Editing a minibinder against the UPF0102 protein CMQ46_13215

The target was the UPF0102 protein CMQ46_13215 from Gammaproteobacteria.

Target sequence: MKPADRRQAGHQLESLAASWLDQQGLQLVQQNFYCRVGEIDLIMMDEDTVVFVEVRFRSRTSFVDPISSINRKKQQRIIKTALYYLQRNKISNSARCRIDVLGISSASAGNYQFEWIKNAIQT

Starting minibinder, 86 residues: DDDDDDDDDGSPRAKARATSGFFRVYRIKSRRYRRQIEAAGGEAAERVRRAYRRFRRQMRRLWNRYQNGEITARQFLRRLARIARQ

Structure prediction before any mutation:
Amino acid sequence: MKPADRRQAGHQLESLAASWLDQQGLQLVQQNFYCRVGEIDLIMMDEDTVVFVEVRFRSRTSFVDPISSINRKKQQRIIKTALYYLQRNKISNSARCRIDVLGISSASAGNYQFEWIKNAIQT
Amino acid sequence: DDDDDDDDDGSPRAKARATSGFFRVYRIKSRRYRRQIEAAGGEAAERVRRAYRRFRRQMRRLWNRYQNGEITARQFLRRLARIARQ
């Protein structure tokens, strides 16, 4: 155990998202996948479907849904990164996959609210 | 294990093999369980759902042990194959 290795402050929301989605029945496979093309926050399984999740923090006063806050270039980068991940791990071309968005907003007293949009970014 | 370079548990190849295997077994078994549930009725379907929940717990536990460094990629793949044969 590395005594200086503390909980990484910059990944608290992603870990919270992973825990919440796990409670919804998804199986976490990997956090924070990076490659030259882009990055994926969470990679999970929902039954036979590979699920790539983009985690977004939102202000409580925002009226913008989590999908519309992700511009087209970012969406294309996420799609390309997901495809690269599938190829790198030799996942069949016939495999079901989707890209979800999980919006997280702070609520009172340190609570969080979640908005999970399945198949939010369509390939 | 004789050669560190080829059998290194932490190598990109070992991790890719473990990940690929995990996805393959998870997808194949989940699809099979879903088909069995759809084909069955009443009590039979519920028995299959219980078996499916057990399978998912096994896979979660196995994956976590591998990710936490508790077992090697070779040990992981060997146990994964056992689960696949259930």
């Amino acid at each position: 155990m590395k005594p200086a290795d503390r909980r990484q402050a910059g990944h608290q929301l992603e870990s919270l998202a992973a825990s919440w989605l796990d409670q919804q029945g998804l199986q976490l496979v990997q956090q924070n996948f990076y490659c030259r093309v882009g990055e994926i926050d969470l990679i999970m399984m929902d039954e036979d479907t590979v699920v790539f999740v983009e985690v977004r923090f939102r202000s409580r006063t925002s009226f913008v849904d989590p999908i519309s806050s992700i511009n087209r270039k970012k969406q294309q980068r996420i799609i390309k990164t997901a495809l690269y991940y599938l190829q790198r791990n030799k996942i069949s071309n016939s495999a079901r996959c989707r890209i979800d968005v999980l919006g997280i907003s702070s609520a009172s007293a340190g609570n969080y609210q979640f908005e999970w949009i399945k198949n939010a970014i369509q390939t | 294990d004789d050669d560190d370079d080829d059998d290194d548990d932490g190598s990109p190849r070992a991790k890719a093999r473990a990940t690929s295997g995990f996805f393959r077994v998870y997808r194949i078994k989940s699809r099979r369980y879903r088909r069995q549930i759809e084909a069955a009725g009443g009590e039979a379907a519920e028995r299959v759902r219980r078996a499916y929940r057990r399978f998912r717990r096994q896979m979660r536990r196995l994956w976590n042990r591998y990710q936490n460094g508790e077992i090697t990629a070779r040990q992981f793949l060997r146990r994964l194959a056992r689960i696949a044969r259930q």

Every structure and binding outcome here is a computed prediction, not a laboratory measurement.

The first step combined A16I, R31M and R60L. On the binder's first helix, Ala16 grazed the target's Asn89 and Arg31 formed a salt bridge with its Asp48. On the second helix, Arg60 paired with the target's Asp22. Predicted binding after these edits was sharply reduced. The variant could not be placed reliably on the target, and the starting design remained the current lead. Trading two salt bridges for hydrophobic side chains was a plausible cause, though no single edit could be blamed.

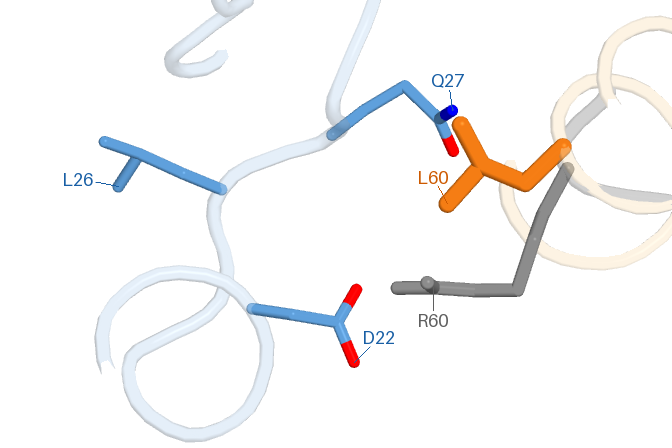
R60L laid onto the earlier design's pose, with the old side chain in gray, the new one in orange, and the target's Asp22, Leu26 and Gln27 in blue. Here and below, any dashes link polar atoms that lie close in one sampled model; the description keeps to bonds found in a majority of the models.

The second step made R27N, R31Y and R34E along the first helix. Arg27 lay against the target's Asp48 and Ala95, Arg31 paired with Asp48, and Arg34 bridged to both Glu47 and Asp48. In the predictions, this variant seemed to bind far less strongly than the current lead. No dependable bound arrangement emerged. Together the edits removed three positive charges and added a negative one opposite an acidic loop, which probably undid the attraction there.

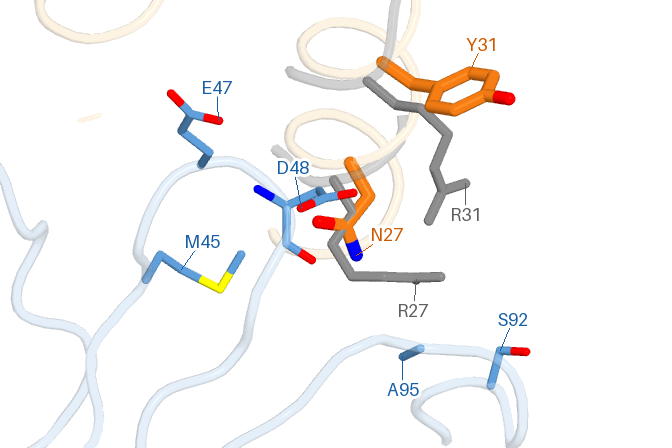
R27N and R31Y overlaid on the earlier pose, with the target's Met45, Glu47, Asp48, Ser92 and Ala95.

Next came W63Y on the second helix, where Trp63 rested on the target's Val29 and hydrogen bonded to its backbone. Relative to the current lead, predicted binding deteriorated badly, and the binder's position became uncertain. Tyrosine is also aromatic and can donate a hydrogen bond, but its ring is smaller and its donor sits elsewhere, so it may have been unable to do both jobs on this target strand.

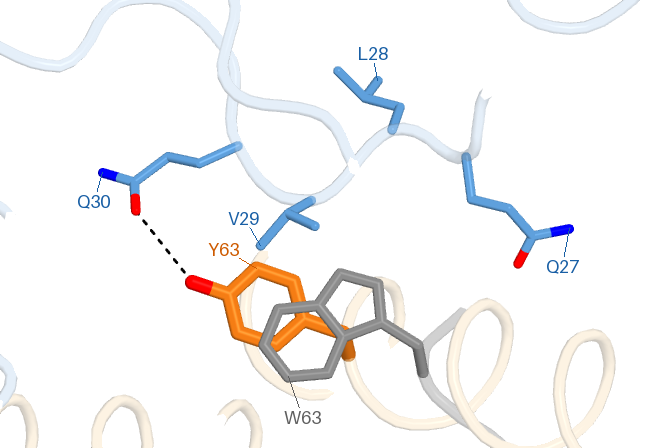
W63Y beside the target's Gln27, Leu28, Val29 and Gln30.

The fourth step, S20D, changed a first-helix serine that hydrogen bonded to the backbone of the target's Asn89. It left the binder's modelled hold much looser than that of the current lead, with no trustworthy complex to inspect. A serine hydroxyl can donate a hydrogen bond to a backbone carbonyl. A charged aspartate cannot, and it is costly to strip of water, either of which could have mattered here.

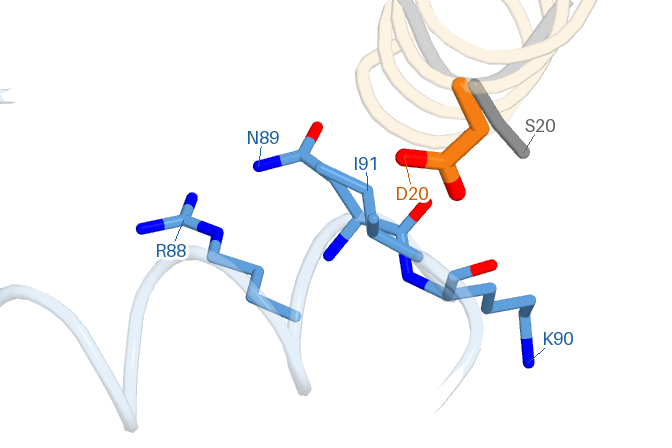
S20D superimposed on the earlier pose, near the target's Arg88, Asn89, Lys90 and Ile91.

The fifth step tried R34E alone. The binder's Arg34 formed salt bridges with the target's Glu47 and Asp48, but also sat near the like charge of the target's Arg96. With R34E in place, the target was predicted to be engaged far worse than by the current lead. The variant found no convincing placement. Any benefit of a negative charge near Arg96 was presumably outweighed by repulsion from the two acidic residues.

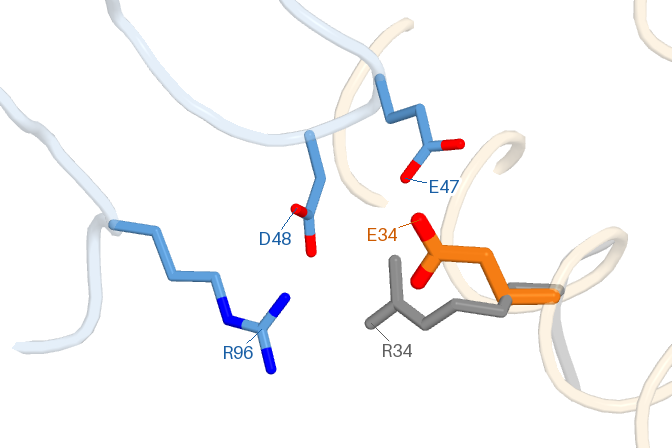
R34E with the target's Glu47, Asp48 and Arg96.

R60Y followed, replacing the second-helix arginine that paired with the target's Asp22. By computation, this edit was expected to lower affinity greatly. The bound geometry was too uncertain to read contacts from. Tyrosine offers bulk and a hydroxyl but no positive charge, so the missing salt bridge was the likeliest explanation.

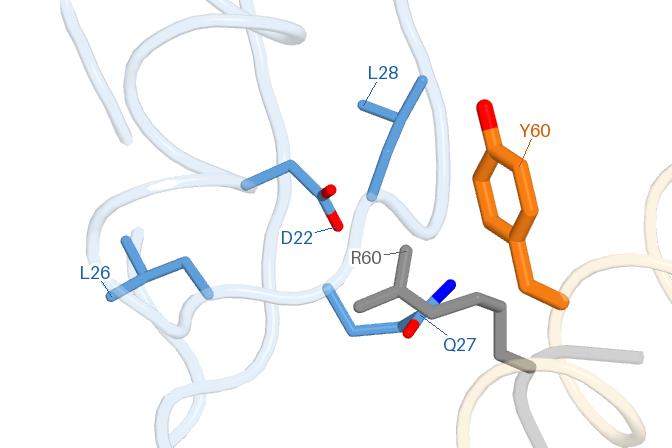
R60Y near the target's Asp22, Leu26, Gln27 and Leu28.

The seventh step, W63G, removed the binder side chain that covered the target's Val29 and bonded to its backbone. Modelled binding after the edit was heavily reduced, and no clear docking position remained. Glycine has nothing to pack with and also tends to destabilize helices. Taken with the tyrosine result, this suggested that the site depended on the particular shape and hydrogen bond of tryptophan.

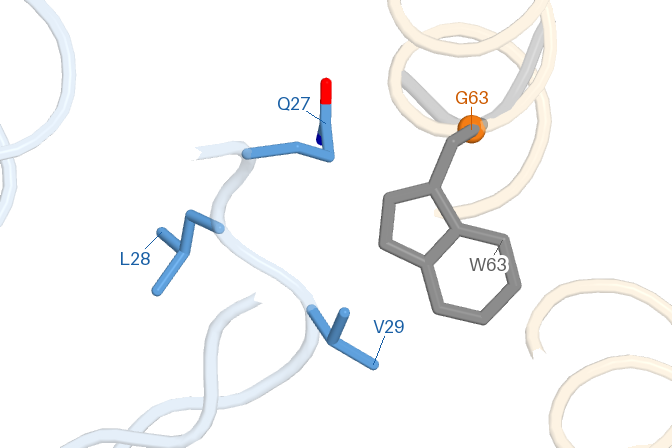
W63G laid onto the earlier pose, opposite the target's Gln27, Leu28 and Val29.

The eighth step was F22S, at a first-helix phenylalanine that leaned on the target's Gln27 and Val29. The modelled variant appeared to bind much less strongly than the current lead. Ser22 made no lasting contact with the target. Farther along the helix, Ser30 lost its contact with the target's Glu47, and Arg34 was no longer near the target's Arg96. Serine was probably too small and polar to cover the strand, and the distant changes hinted that the ring had helped seat the helix.

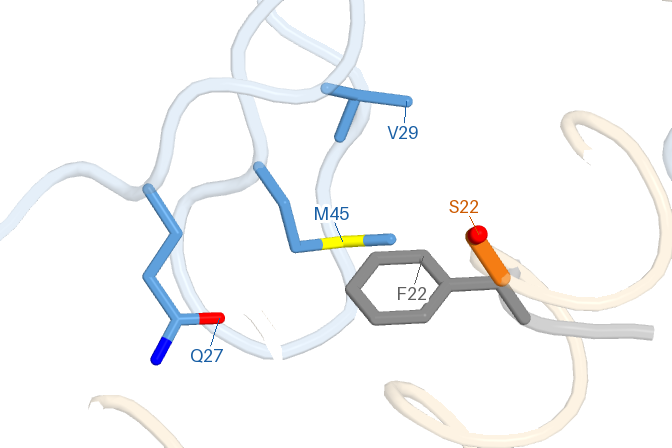
F22S with the target's Gln27, Val29 and Met45.

The ninth step, R60H, returned to the binder's salt bridge with the target's Asp22. Against the current lead, predicted binding fell steeply, and the complex could not be modelled with confidence. Histidine is shorter than arginine and mostly uncharged at neutral pH. As with leucine and tyrosine, it likely failed to bring a positive charge within reach of the aspartate.

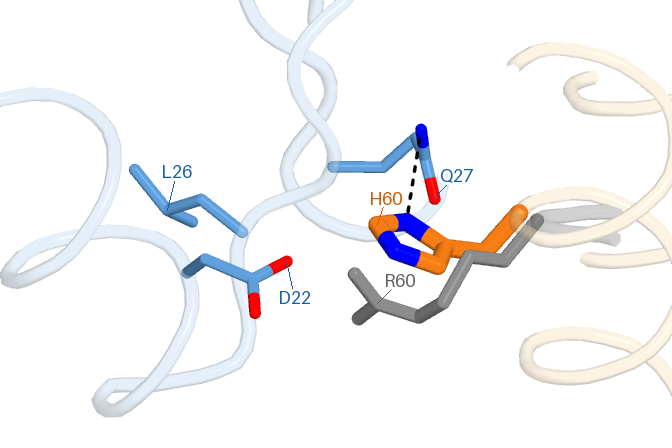
R60H beside the target's Asp22, Leu26 and Gln27.

The tenth step made Y52K on the second helix, where Tyr52 only brushed the target's Glu47. This left the binder's predicted hold tighter, and the variant became the current lead. Lys52 formed a salt bridge with Glu47, while the binder's Arg34 gave up that partner and kept Asp48. The binder's Arg56 also gained a hydrogen bond to the backbone of the target's Gly25. The gain plausibly came from turning a marginal contact into a charge pair, so that both helices made salt bridges to the acidic loop.

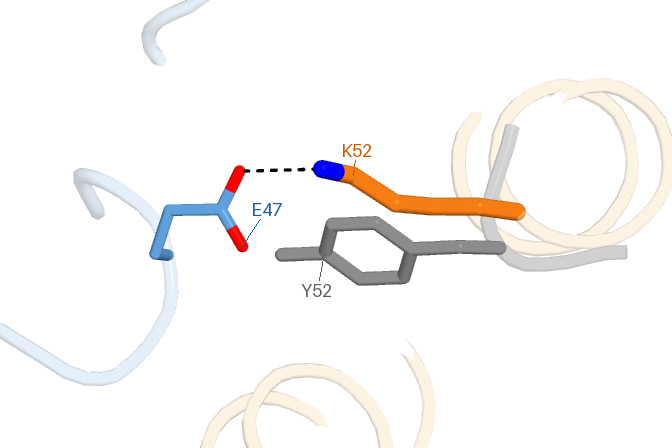
Y52K and the target's Glu47.

With Lys52 carried forward, the next edit was Y26Q. On the first helix, Tyr26 lay across the target's Gln27, Met45 and Glu47. With glutamine in its place, the target was engaged less well in the prediction than by the current lead. Gln26 reached only Met45. The binder's Arg27 lost its own contact with Met45, although Arg60 picked one up with the target's Gln27. A narrow, flexible amide apparently could not cover the surface that a broad ring had spanned.

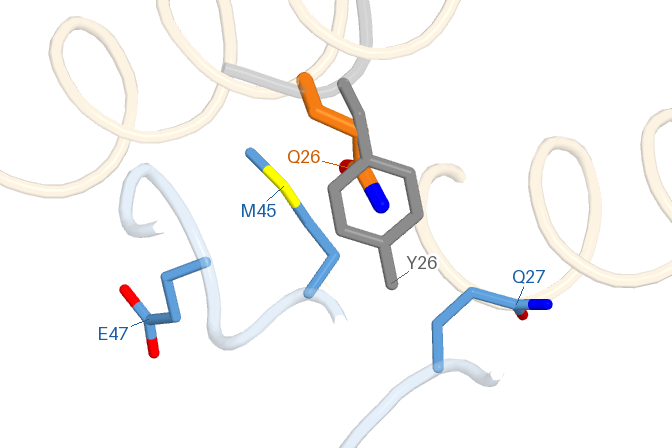
Y26Q against the target's Gln27, Met45 and Glu47.

The twelfth step combined R31Y, R60N and W63Y. The binder's Arg31 touched and paired with the target's Asp48, Arg60 paired with its Asp22, and Trp63 held its Val29 through packing and a backbone hydrogen bond. The computed affinity dropped far below that of the current lead, and no credible binding mode was found. W63Y had been damaging alone, as had other replacements of Arg60, so this result said little about the separate effect of R31Y.

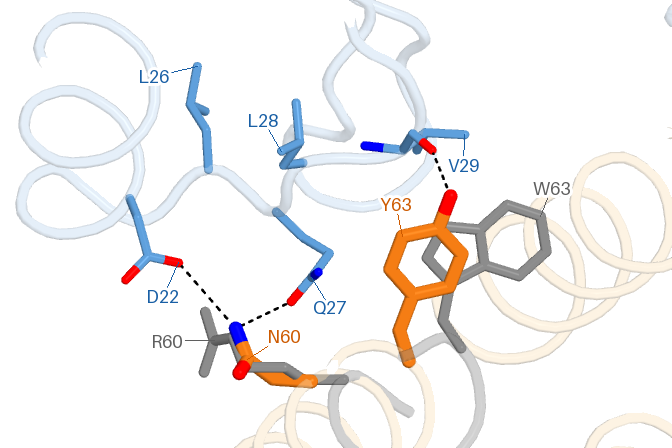
W63Y and R60N with the target's Asp22, Leu26, Gln27, Leu28 and Val29.

The thirteenth step, S20Y, put a large ring where the binder's serine bonded to the backbone of the target's Asn89. Predicted binding after the edit was reduced relative to the current lead. Tyr20 settled against the target's Lys90 without the hydrogen bond, and the binder's Arg27 lost contact with the target's Ala95. Both this and the aspartate result suggested that the position suited a small hydrogen bond donor that could sit close to the backbone.

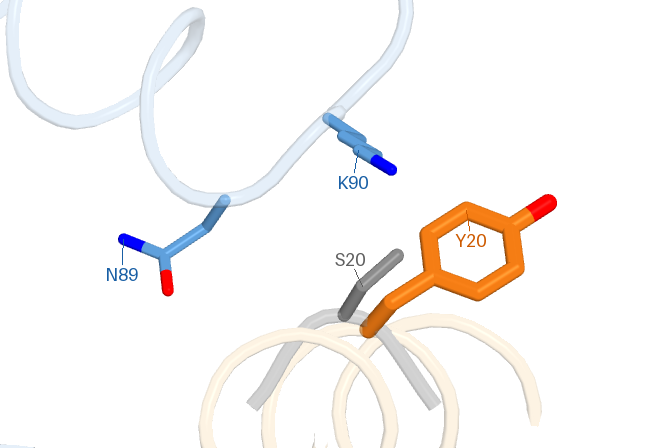
S20Y next to the target's Asn89 and Lys90.

The fourteenth step brought F23Y, Y26F and R34Q to the first helix. Phe23 sat in a largely hydrophobic patch formed by the target's Val29, Met45, Val50, Tyr85 and Ile91. Tyr26 spanned the target's Gln27, Met45 and Glu47, and Arg34 paired with its Asp48, close to Arg96. As modelled, the variant seemed to bind far more weakly than the current lead.

Tyr23 kept the patch contacts and added a hydrogen bond to Tyr85, but Phe26 lost Glu47 and Gln34 had no consistent partner. The binder's Ala16 now touched the target's Asn89 and Lys90, and Thr19 hydrogen bonded to Asn89. Meanwhile the binder's Ser20 lost its backbone bond, Phe22 parted from Gln27, and Arg27 from Met45. The lost salt bridge or a hydroxyl in a greasy site could have been responsible, but the edits could not be separated.

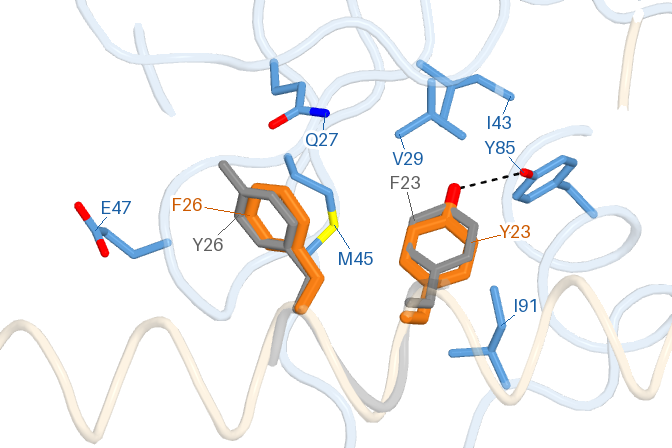
F23Y and Y26F among the target's Gln27, Val29, Ile43, Met45, Glu47, Tyr85 and Ile91.

The fifteenth step made D9S, A16S and I28V. Neither Asp9, in a binder loop, nor Ile28, on the first helix, had a persistent contact with the target, while Ala16 skimmed the target's Asn89. Relative to the current lead, predicted binding improved, and all three edits were carried forward. Ser16 hydrogen bonded to the backbone of the target's Arg88, whereas Ser9 and Val28 still made no regular contact. The new bond was the most visible explanation, but one less negative charge or a change within the binder could also have contributed.

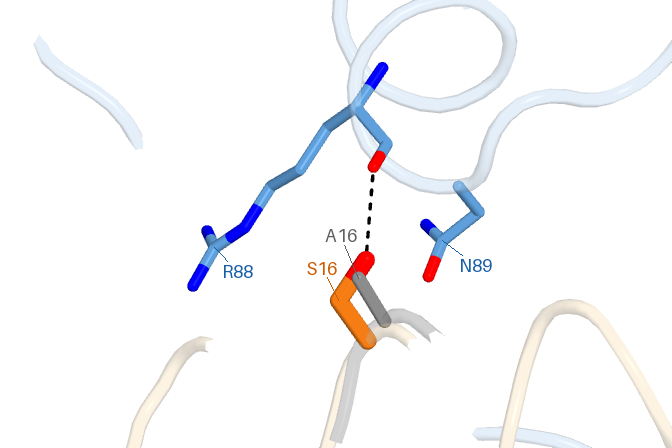
A16S beside the target's Arg88 and Asn89.

The sixteenth step was T19D, at a first-helix threonine resting against the target's Asn89. It left the computed hold far looser than that of the current lead. Asp19 hardly reached Asn89, although the binder's Phe23 gained a contact there and Arg27 bonded to the backbone of the target's Asp48. These changes did not explain so large a loss. One possibility, consistent with S20D, was that a carboxylate was poorly tolerated near Asn89.

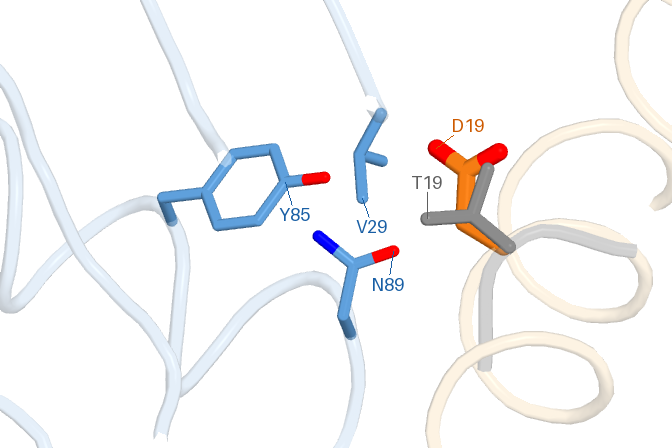
T19D with the target's Val29, Tyr85 and Asn89.

The seventeenth step, F23I, replaced the binder's ring in the patch of target residues Val29, Met45, Val50, Tyr85 and Ile91. In silico, the edit was expected to raise affinity, and the variant became the current lead. Ile23 kept all those neighbors except Val50. Elsewhere, the binder's Ser20 gained a hydrogen bond to the target's Asn89, Arg27 reached its Ile91, and Trp63 bonded to the backbone of its Leu28. A more compact hydrophobic side chain may have let the surrounding residues settle closer.

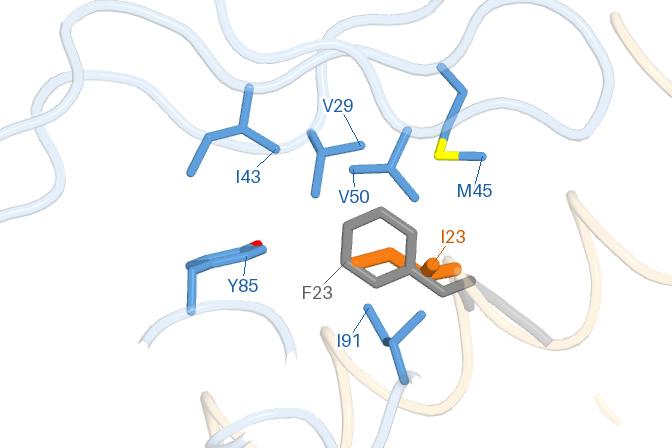
F23I among the target's Val29, Ile43, Met45, Val50, Tyr85 and Ile91.

That variant was the best design overall. It carried D9S, A16S, F23I, I28V and Y52K, had a confidently modelled interface, and was predicted to bind far better than the starting design.

Final sequence: DDDDDDDDSGSPRAKSRATSGFIRVYRVKSRRYRRQIEAAGGEAAERVRRAKRRFRRQMRRLWNRYQNGEITARQFLRRLARIARQ

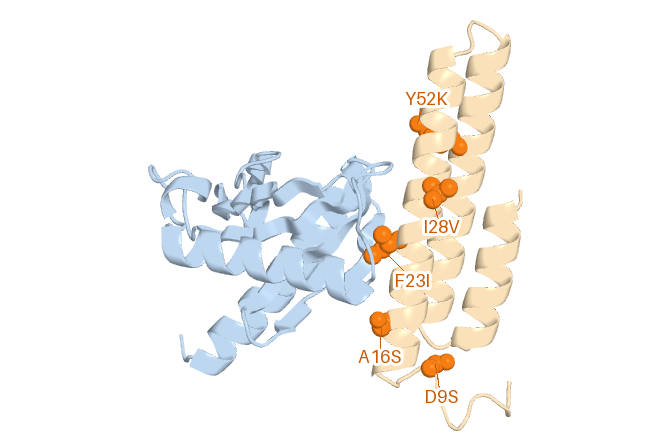
The whole final complex, with the target in pale blue, the binder in pale orange, and the side chains that differ from the start as orange spheres.

The predictions favored a binder with a hydrophobic center over the target's Val29, Met45, Tyr85 and Ile91. Isoleucine served better than phenylalanine at binder position 23, with the rings of Phe22 and Tyr26 beside it and Trp63 bonding to the backbone of the target's Leu28 and Val29. Around that center, they favored long, positive binder side chains: Arg60 for the target's Asp22, Lys52 and Arg56 for its Glu47, and Arg34 for its Asp48. The binder's Arg27 and Arg31 also lay against Asp48, though neither was edited alone.

Near the target's Arg88 and Asn89, the predictions favored small, neutral, polar residues: Ser20, Thr19 and possibly Ser16, although only Ser20 remained a clear contact in the final model. The changes to avoid were aspartate at binder position 19 or 20, a bulky ring at 20, small or flexible polar residues at 22 and 26, smaller substitutes for Trp63, and the loss or reversal of the positive charges facing the target's acidic residues.